User: A lone arginine sits among acidic side chains at this site on an archaeal TfoX family protein. What improves a nanobody against it?
Target: MADVAELKAALVAALSPLDGITWKRMFGCDAVFYNDMIFALVWKEGRLGLKYTEPEDFAERMAHSGSDRWSPGGRTTKHWILIPSSVAESTSQLSGWASIAHATIL
Starting nanobody, numbered sequentially: QVQLVESGGGLVQPGGSLRLSCVASGFTISRYIMNWFRQAPGKEREFVAGVNLIYNFTYYADSVKGRFTVSRDDAKNTVYLQMNSLKPEDTGVYYCKRIGRRGIPSLWGQGTQVTVSS

Predicted complex (target, then binder):
């Protein structure tokens, strides 16, 4: 089970090829922005969250085993997915998933 | 009209190699993320490999990492999938996909058949 610090390091590594990435505290956790638009976060329950505003991208990612809707405080969000641990543990897969989330805000 | 056209599929023996091409028309690939997917008969389409052409980095499914390589040729507006050490499990129709962006929908190619059989 990866802890929050390990997950943040994994996300930093996966995003390293991208320019213009900024980190801010939001929702009580570390969150990632591009052009002032949030697209990723390190959730306090040891999960990574990615935002997919395009319905096809969202549906494709939710179909993966281990994906969950992000429901902070019991309220399910419209565009956020807590990604499978298997994806988060693979830098290559995480880079791909994060790239698609990033593309929706370009 | 925008489209993606895959080619380079065929019949190959286990351990062999193939190079697939995905030629884009109606848009320039350099501003997009391009993925390869495959679908075996009776199975769901699965991710294989991709490239972020904006920032020029590649990523792979664990099942193909080390055997498959994605590359590009901007002059030909083409993305390639080099497939080495092919296994029967790699059999399927291979599709390229332009990942959608805000205001621009995703685009799928028609697919090219890859068969790995003794």

Model: Every structure and change in binding here is a prediction, not a measurement. Each candidate edits the parent, the best nanobody so far.

User: In CDR2, Ile54 grazes target Leu106, and Tyr55 rests on target Leu18 and Asp19. Would Ile54Val/Tyr55Asp be a predicted upgrade?

Model: No, a downgrade, with no reliable pose. Aspartate may repel target Asp19.

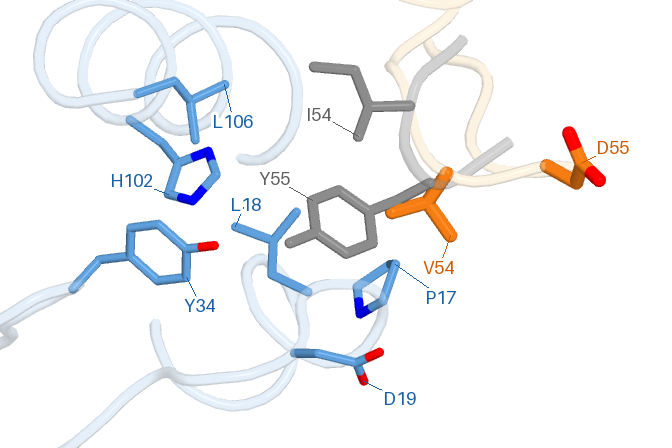
Ile54Val/Tyr55Asp overlaid on the parent's pose near target Leu18 and Asp19, with old side chains gray, new orange and target blue. Dashes in these pictures mark polar contacts in a single prediction; some don't hold up in repeat predictions, and the text doesn't count them.

User: In CDR1, Arg31 lacks steady contacts, Ile33 meets target Ser99, and Asn35 brushes target Ile100. Assess whether Arg31Lys/Ile33Val/Asn35Asp damages binding.

Model: It doesn't; predicted binding improves, making this the parent. Val33 meets target Ala103, and binder Asn52 gains a hydrogen bond to target Ser99. Asp35 nears target Arg61, a plausible charge match.

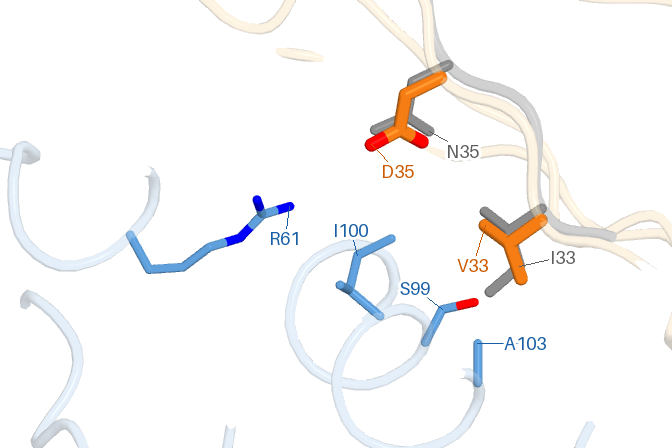
Ile33Val/Asn35Asp with target Arg61, Ser99 and Ala103.

User: Phe57 in CDR2 covers target Pro17, Leu18, Ser95 and Ser99; Gly100 in CDR3 skims target Ala103 and Thr104. Does Phe57Gln/Gly100Asn lose affinity?

Model: Yes, predicted affinity drops sharply, and placement is uncertain. Glutamine probably suits that partly nonpolar patch poorly.

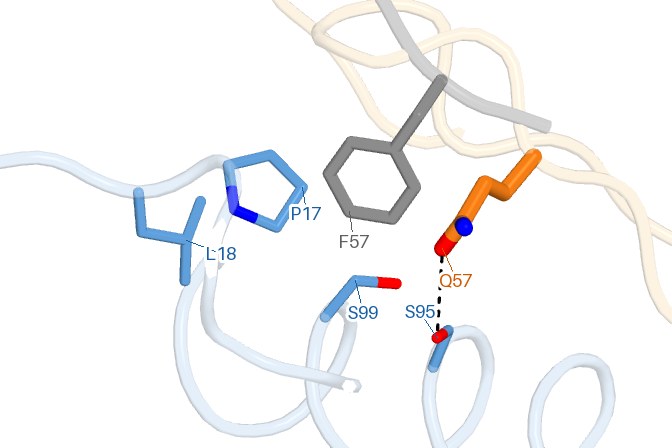
Phe57Gln with target Pro17 and Leu18.

User: Val33 contacts target Ala103, Asp35 lies near target Arg61, and CDR3's Ile99 presses on target Ile100. Would Val33Ile/Asp35Asn/Ile99Pro be an upgrade?

Model: No, a large predicted downgrade, without dependable docking. Two edits restore starting residues, while proline may distort CDR3.

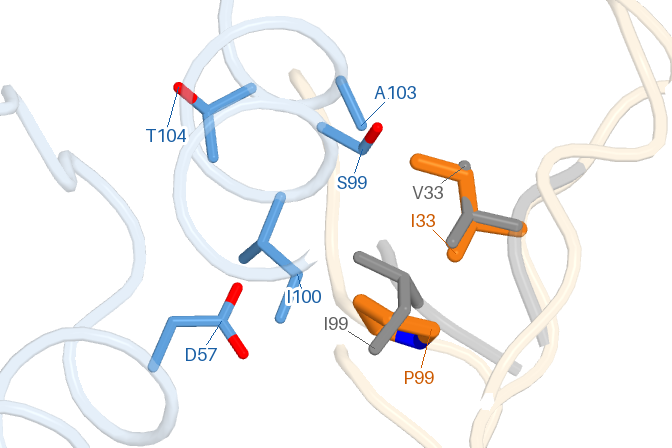
Val33Ile/Ile99Pro with target Ile100 and Ala103.

User: Ile99 leans on target Ile100, and Gly100 skims target Thr104. Assess whether Ile99Asp/Gly100Ile damages binding.

Model: It does; predicted binding suffers badly, and no trustworthy pose emerges. Aspartate may be unwelcome near target Asp57.

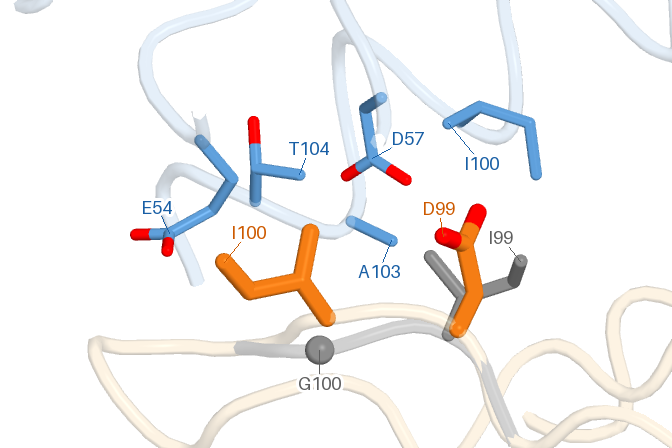
Ile99Asp/Gly100Ile overlaid on the parent's pose near target Asp57 and Ile100.

User: From those same contacts, does Ile99Tyr/Gly100His lose affinity?

Model: No, it gains predicted affinity and becomes the parent. Tyr99 keeps target Ile100, adds Asp57 and hydrogen-bonds to Arg61. His100 meets target Glu54 and Thr104 and hydrogen-bonds to Asp57. Rings with polar groups seem suited to this charged surface.

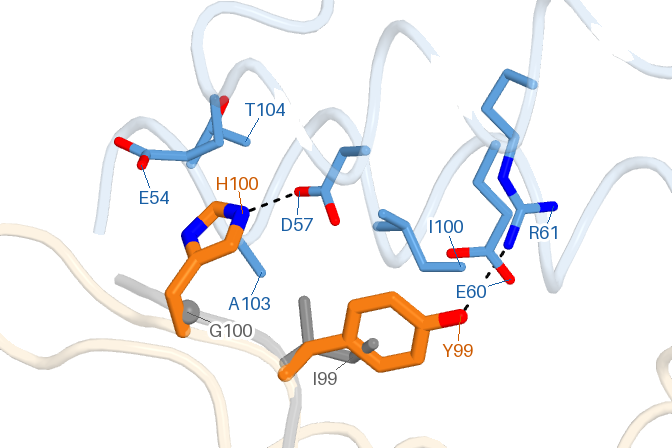
Ile99Tyr/Gly100His with target Glu54, Asp57, Arg61 and Ile100.

User: Ile54 grazes target Leu106; Tyr99 touches target Asp57, Arg61 and Ile100. Would Ile54Leu/Tyr99Leu be an upgrade?

Model: No, a steep predicted downgrade, with docking unresolved. Leucine cannot supply tyrosine's hydrogen bond, which may matter.

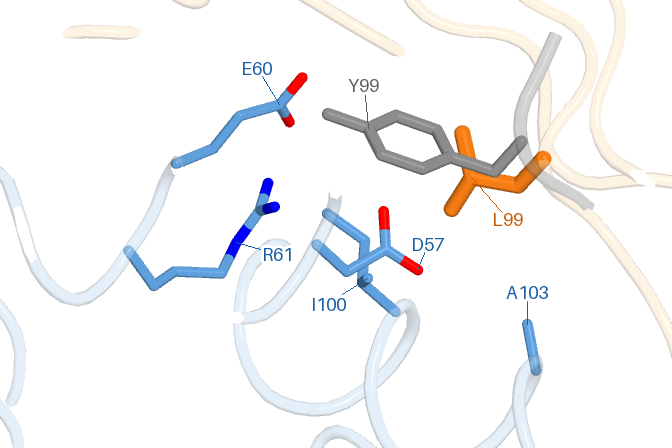
Tyr99Leu with target Asp57, Arg61 and Ile100.

User: Asp35 borders target Arg61, Asn52 hydrogen-bonds to target Ser99, and CDR3's Arg102 meets target Ile105. Assess whether Asp35Tyr/Asn52Leu/Arg102Trp damages binding.

Model: It does; predicted binding suffers greatly, leaving no credible pose. Added bulk or the lost hydrogen bond could be responsible.

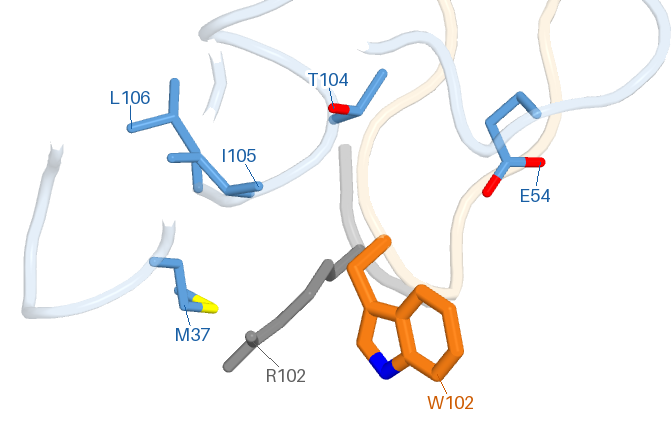
Arg102Trp overlaid on the parent's pose near target Ile105.

User: Tyr55 covers target Pro17, Leu18 and Asp19, while CDR3's Arg101 rests on target Leu106. Does Tyr55Pro/Arg101Tyr lose affinity?

Model: Yes, predicted affinity is lost. The nanobody shifts, Pro55 holds no steady contact, and Tyr101 only brushes target Leu106. That target loop probably needs the ring at binder position 55.

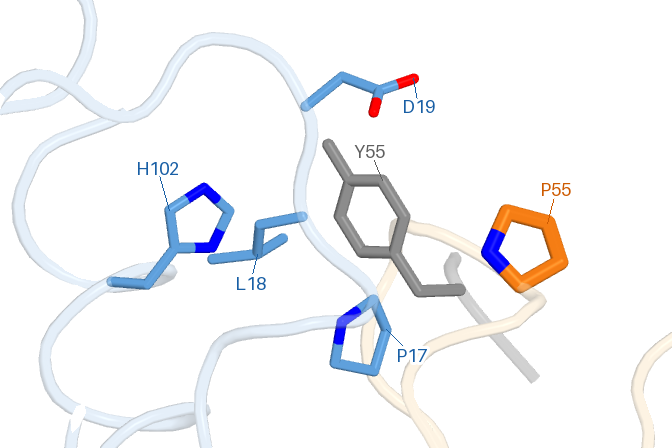
Tyr55Pro with target Pro17, Leu18 and Asp19.

User: CDR2's Tyr59 lies against target Ser92 and Gly96, Tyr99 bonds to target Arg61, and Arg102 meets target Ile105. Would Tyr59Arg/Tyr99Phe/Arg102Lys be an upgrade?

Model: No, a major predicted downgrade, with no convincing placement. Losing either Tyr59's flat ring or Tyr99's hydroxyl might explain it.

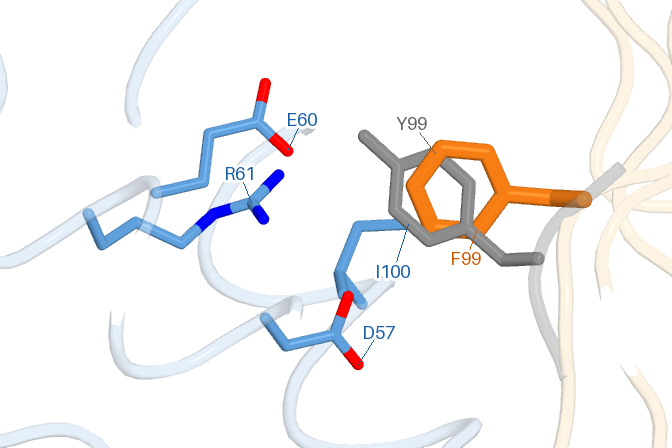
Tyr99Phe with target Asp57 and Arg61.

User: Ile54 and Arg101 reach target Leu106, and CDR3's Ser106 hydrogen-bonds to target Glu56. Assess whether Ile54Lys/Arg101Tyr/Ser106Gly damages binding.

Model: It doesn't; predicted binding improves, so these edits carry forward. Lys54 grazes target Tyr34, Tyr101 grazes target Ala103, and Gly106 has no steady partner. Binder Phe57 regains contact with target Ser99, but His100 loses its hydrogen bond. The contacts don't explain the gain.

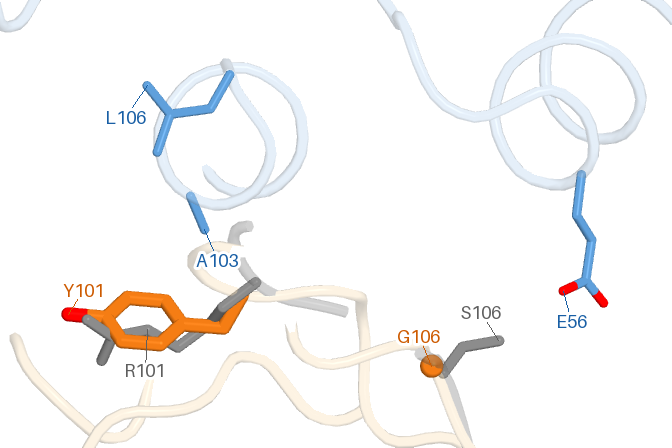
Arg101Tyr/Ser106Gly with target Glu56, Ala103 and Leu106.

User: Val33 skims target Ser99, Ile100 and Ala103, Asp35 now forms a salt bridge with target Arg61, and His100 meets target Glu54. Does Val33Asn/Asp35Leu/His100Met lose affinity?

Model: Yes, predicted affinity falls steeply, and the pose is uncertain. Leucine cannot form that bridge, one possible cause.

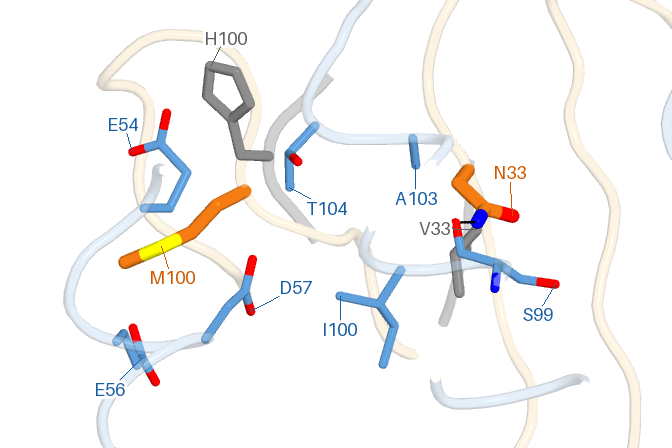
Val33Asn/His100Met with target Glu54, Ile100 and Ala103.

User: Tyr59 covers target Ser92 and Gly96; CDR3's Lys97 forms salt bridges with target Asp57 and Glu60. Would Tyr59His/Lys97Arg be an upgrade?

Model: No, a large predicted downgrade, without reliable docking. Arginine keeps the charge, so its shape or histidine's smaller ring may be responsible.

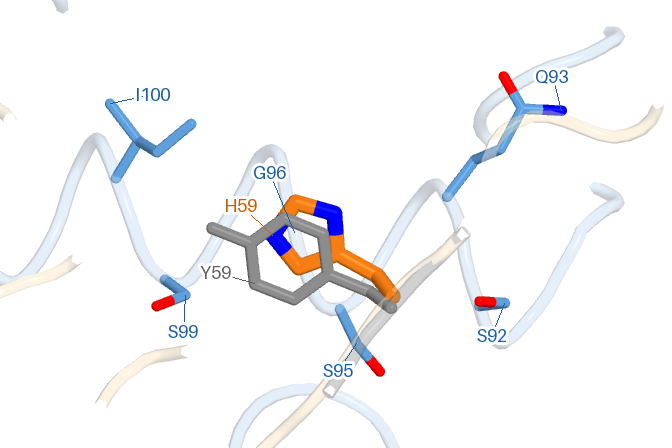
Tyr59His overlaid on the parent's pose near target Ser92 and Gly96.

User: Asp35 and Tyr99 both engage target Arg61. Assess whether Asp35Ser/Tyr99Arg damages binding.

Model: It does; predicted binding suffers severely. The pose shifts, and Ser35 finds no steady partner. Arg99 hydrogen-bonds to target Thr104 and pairs with Asp57, but binder Lys97 loses its bridge there. The new pairing apparently cannot compensate for releasing target Arg61.

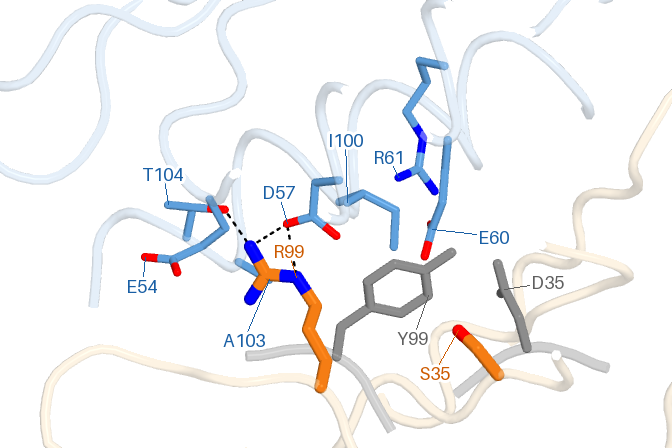
Asp35Ser/Tyr99Arg with target Asp57, Arg61 and Thr104.

User: Asn52 bonds to target Ser99, and Phe57 covers target Pro17, Leu18, Ser95 and Ser99. Does Asn52Thr/Phe57Trp lose affinity?

Model: Yes, much predicted affinity is lost. Thr52 meets target Ser95, and Trp57 spreads toward target Ala14, Thr91 and Ser92. Binder Tyr55 leaves target Leu18 and Asp19, suggesting the larger ring displaces CDR2.

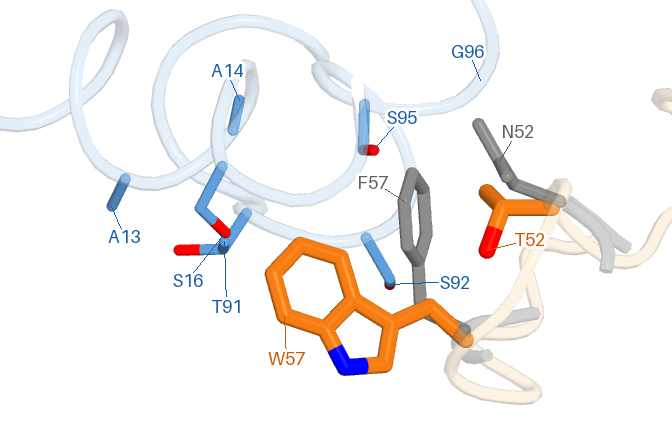
Asn52Thr/Phe57Trp near target Ala14, Thr91 and Ser95, with the parent overlaid on the new pose.

User: Asn52, Phe57 and Tyr59 line the target helix from Ser92 to Ser99. Would Asn52Tyr/Phe57Tyr/Tyr59Asn be an upgrade?

Model: No, a heavy predicted downgrade, with no dependable pose. Redistributing bulk probably spoils the fit against that helix.

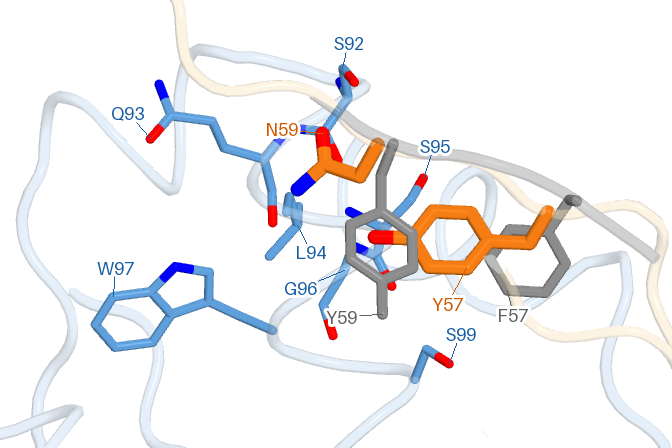
Phe57Tyr/Tyr59Asn overlaid on the parent's pose near target Ser92, Ser95 and Gly96.

User: His100 meets target Glu54, while Arg102 brushes target Tyr34, Asn35 and Leu106. Assess whether His100Tyr/Arg102Gln damages binding.

Model: It doesn't; predicted binding improves, and both edits stay. Tyr100 spans target Glu54, Thr104 and Leu106, while Gln102 just grazes Leu106. The broader ring may help, though neither edit appears alone.

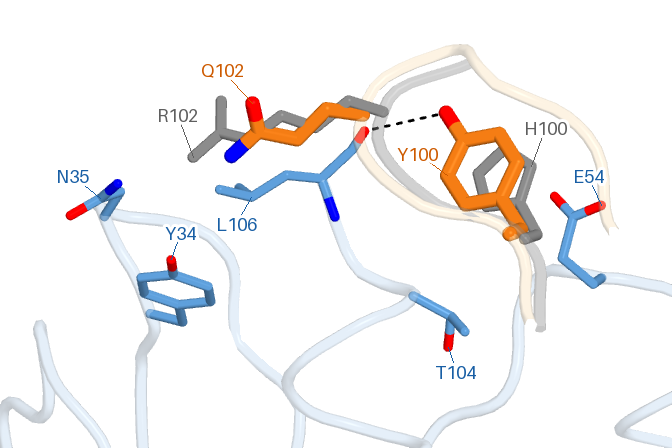
His100Tyr/Arg102Gln with target Glu54, Thr104 and Leu106.

User: Which design is best overall, and what does this target want?

Model: That last candidate, predicted to bind far better than the start, with a confidently modelled interface: QVQLVESGGGLVQPGGSLRLSCVASGFTISKYVMDWFRQAPGKEREFVAGVNLKYNFTYYADSVKGRFTVSRDDAKNTVYLQMNSLKPEDTGVYYCKRYYYQGIPGLWGQGTQVTVSS

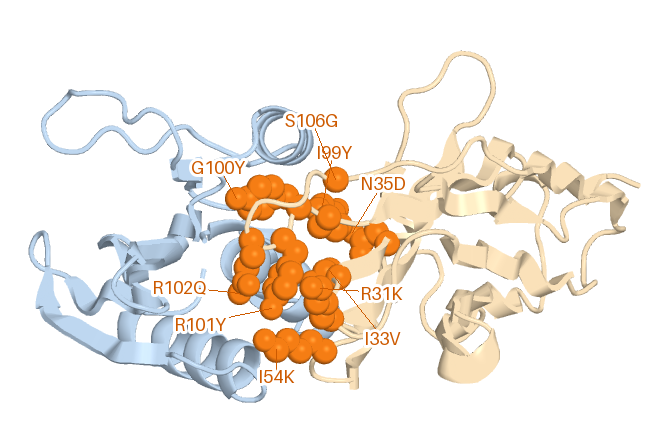
The final complex, target pale blue and nanobody pale orange, with changed side chains as orange spheres.

Because edits come in groups, individual preferences are inferences. The predictions favor aromatic rings in CDR2: Tyr55 and Phe57 over target Pro17 and Leu18, and Tyr59 against target Ser92 and Gly96. Nearby, the binder's small, polar Asn52 hydrogen-bonds to target Ser99.

In CDR3, they favor Lys97's positive charge against target Asp57 and Glu60, Tyr99 covering target Ile100 while bonding to Arg61, and Tyr100 reaching target Thr104 and Leu106. Binder Asp35 also seems worth keeping, although its salt bridge is not evident in the final model. The framework adds hydrogen bonds from Tyr60 to target Ser92, Asp62 to target Ser90 and Gln93, and Trp108 to target Glu56.

The predictions discourage removing or enlarging the CDR2 rings, replacing Asn52 or Tyr99, and putting aspartate or proline at binder positions 55 or 99.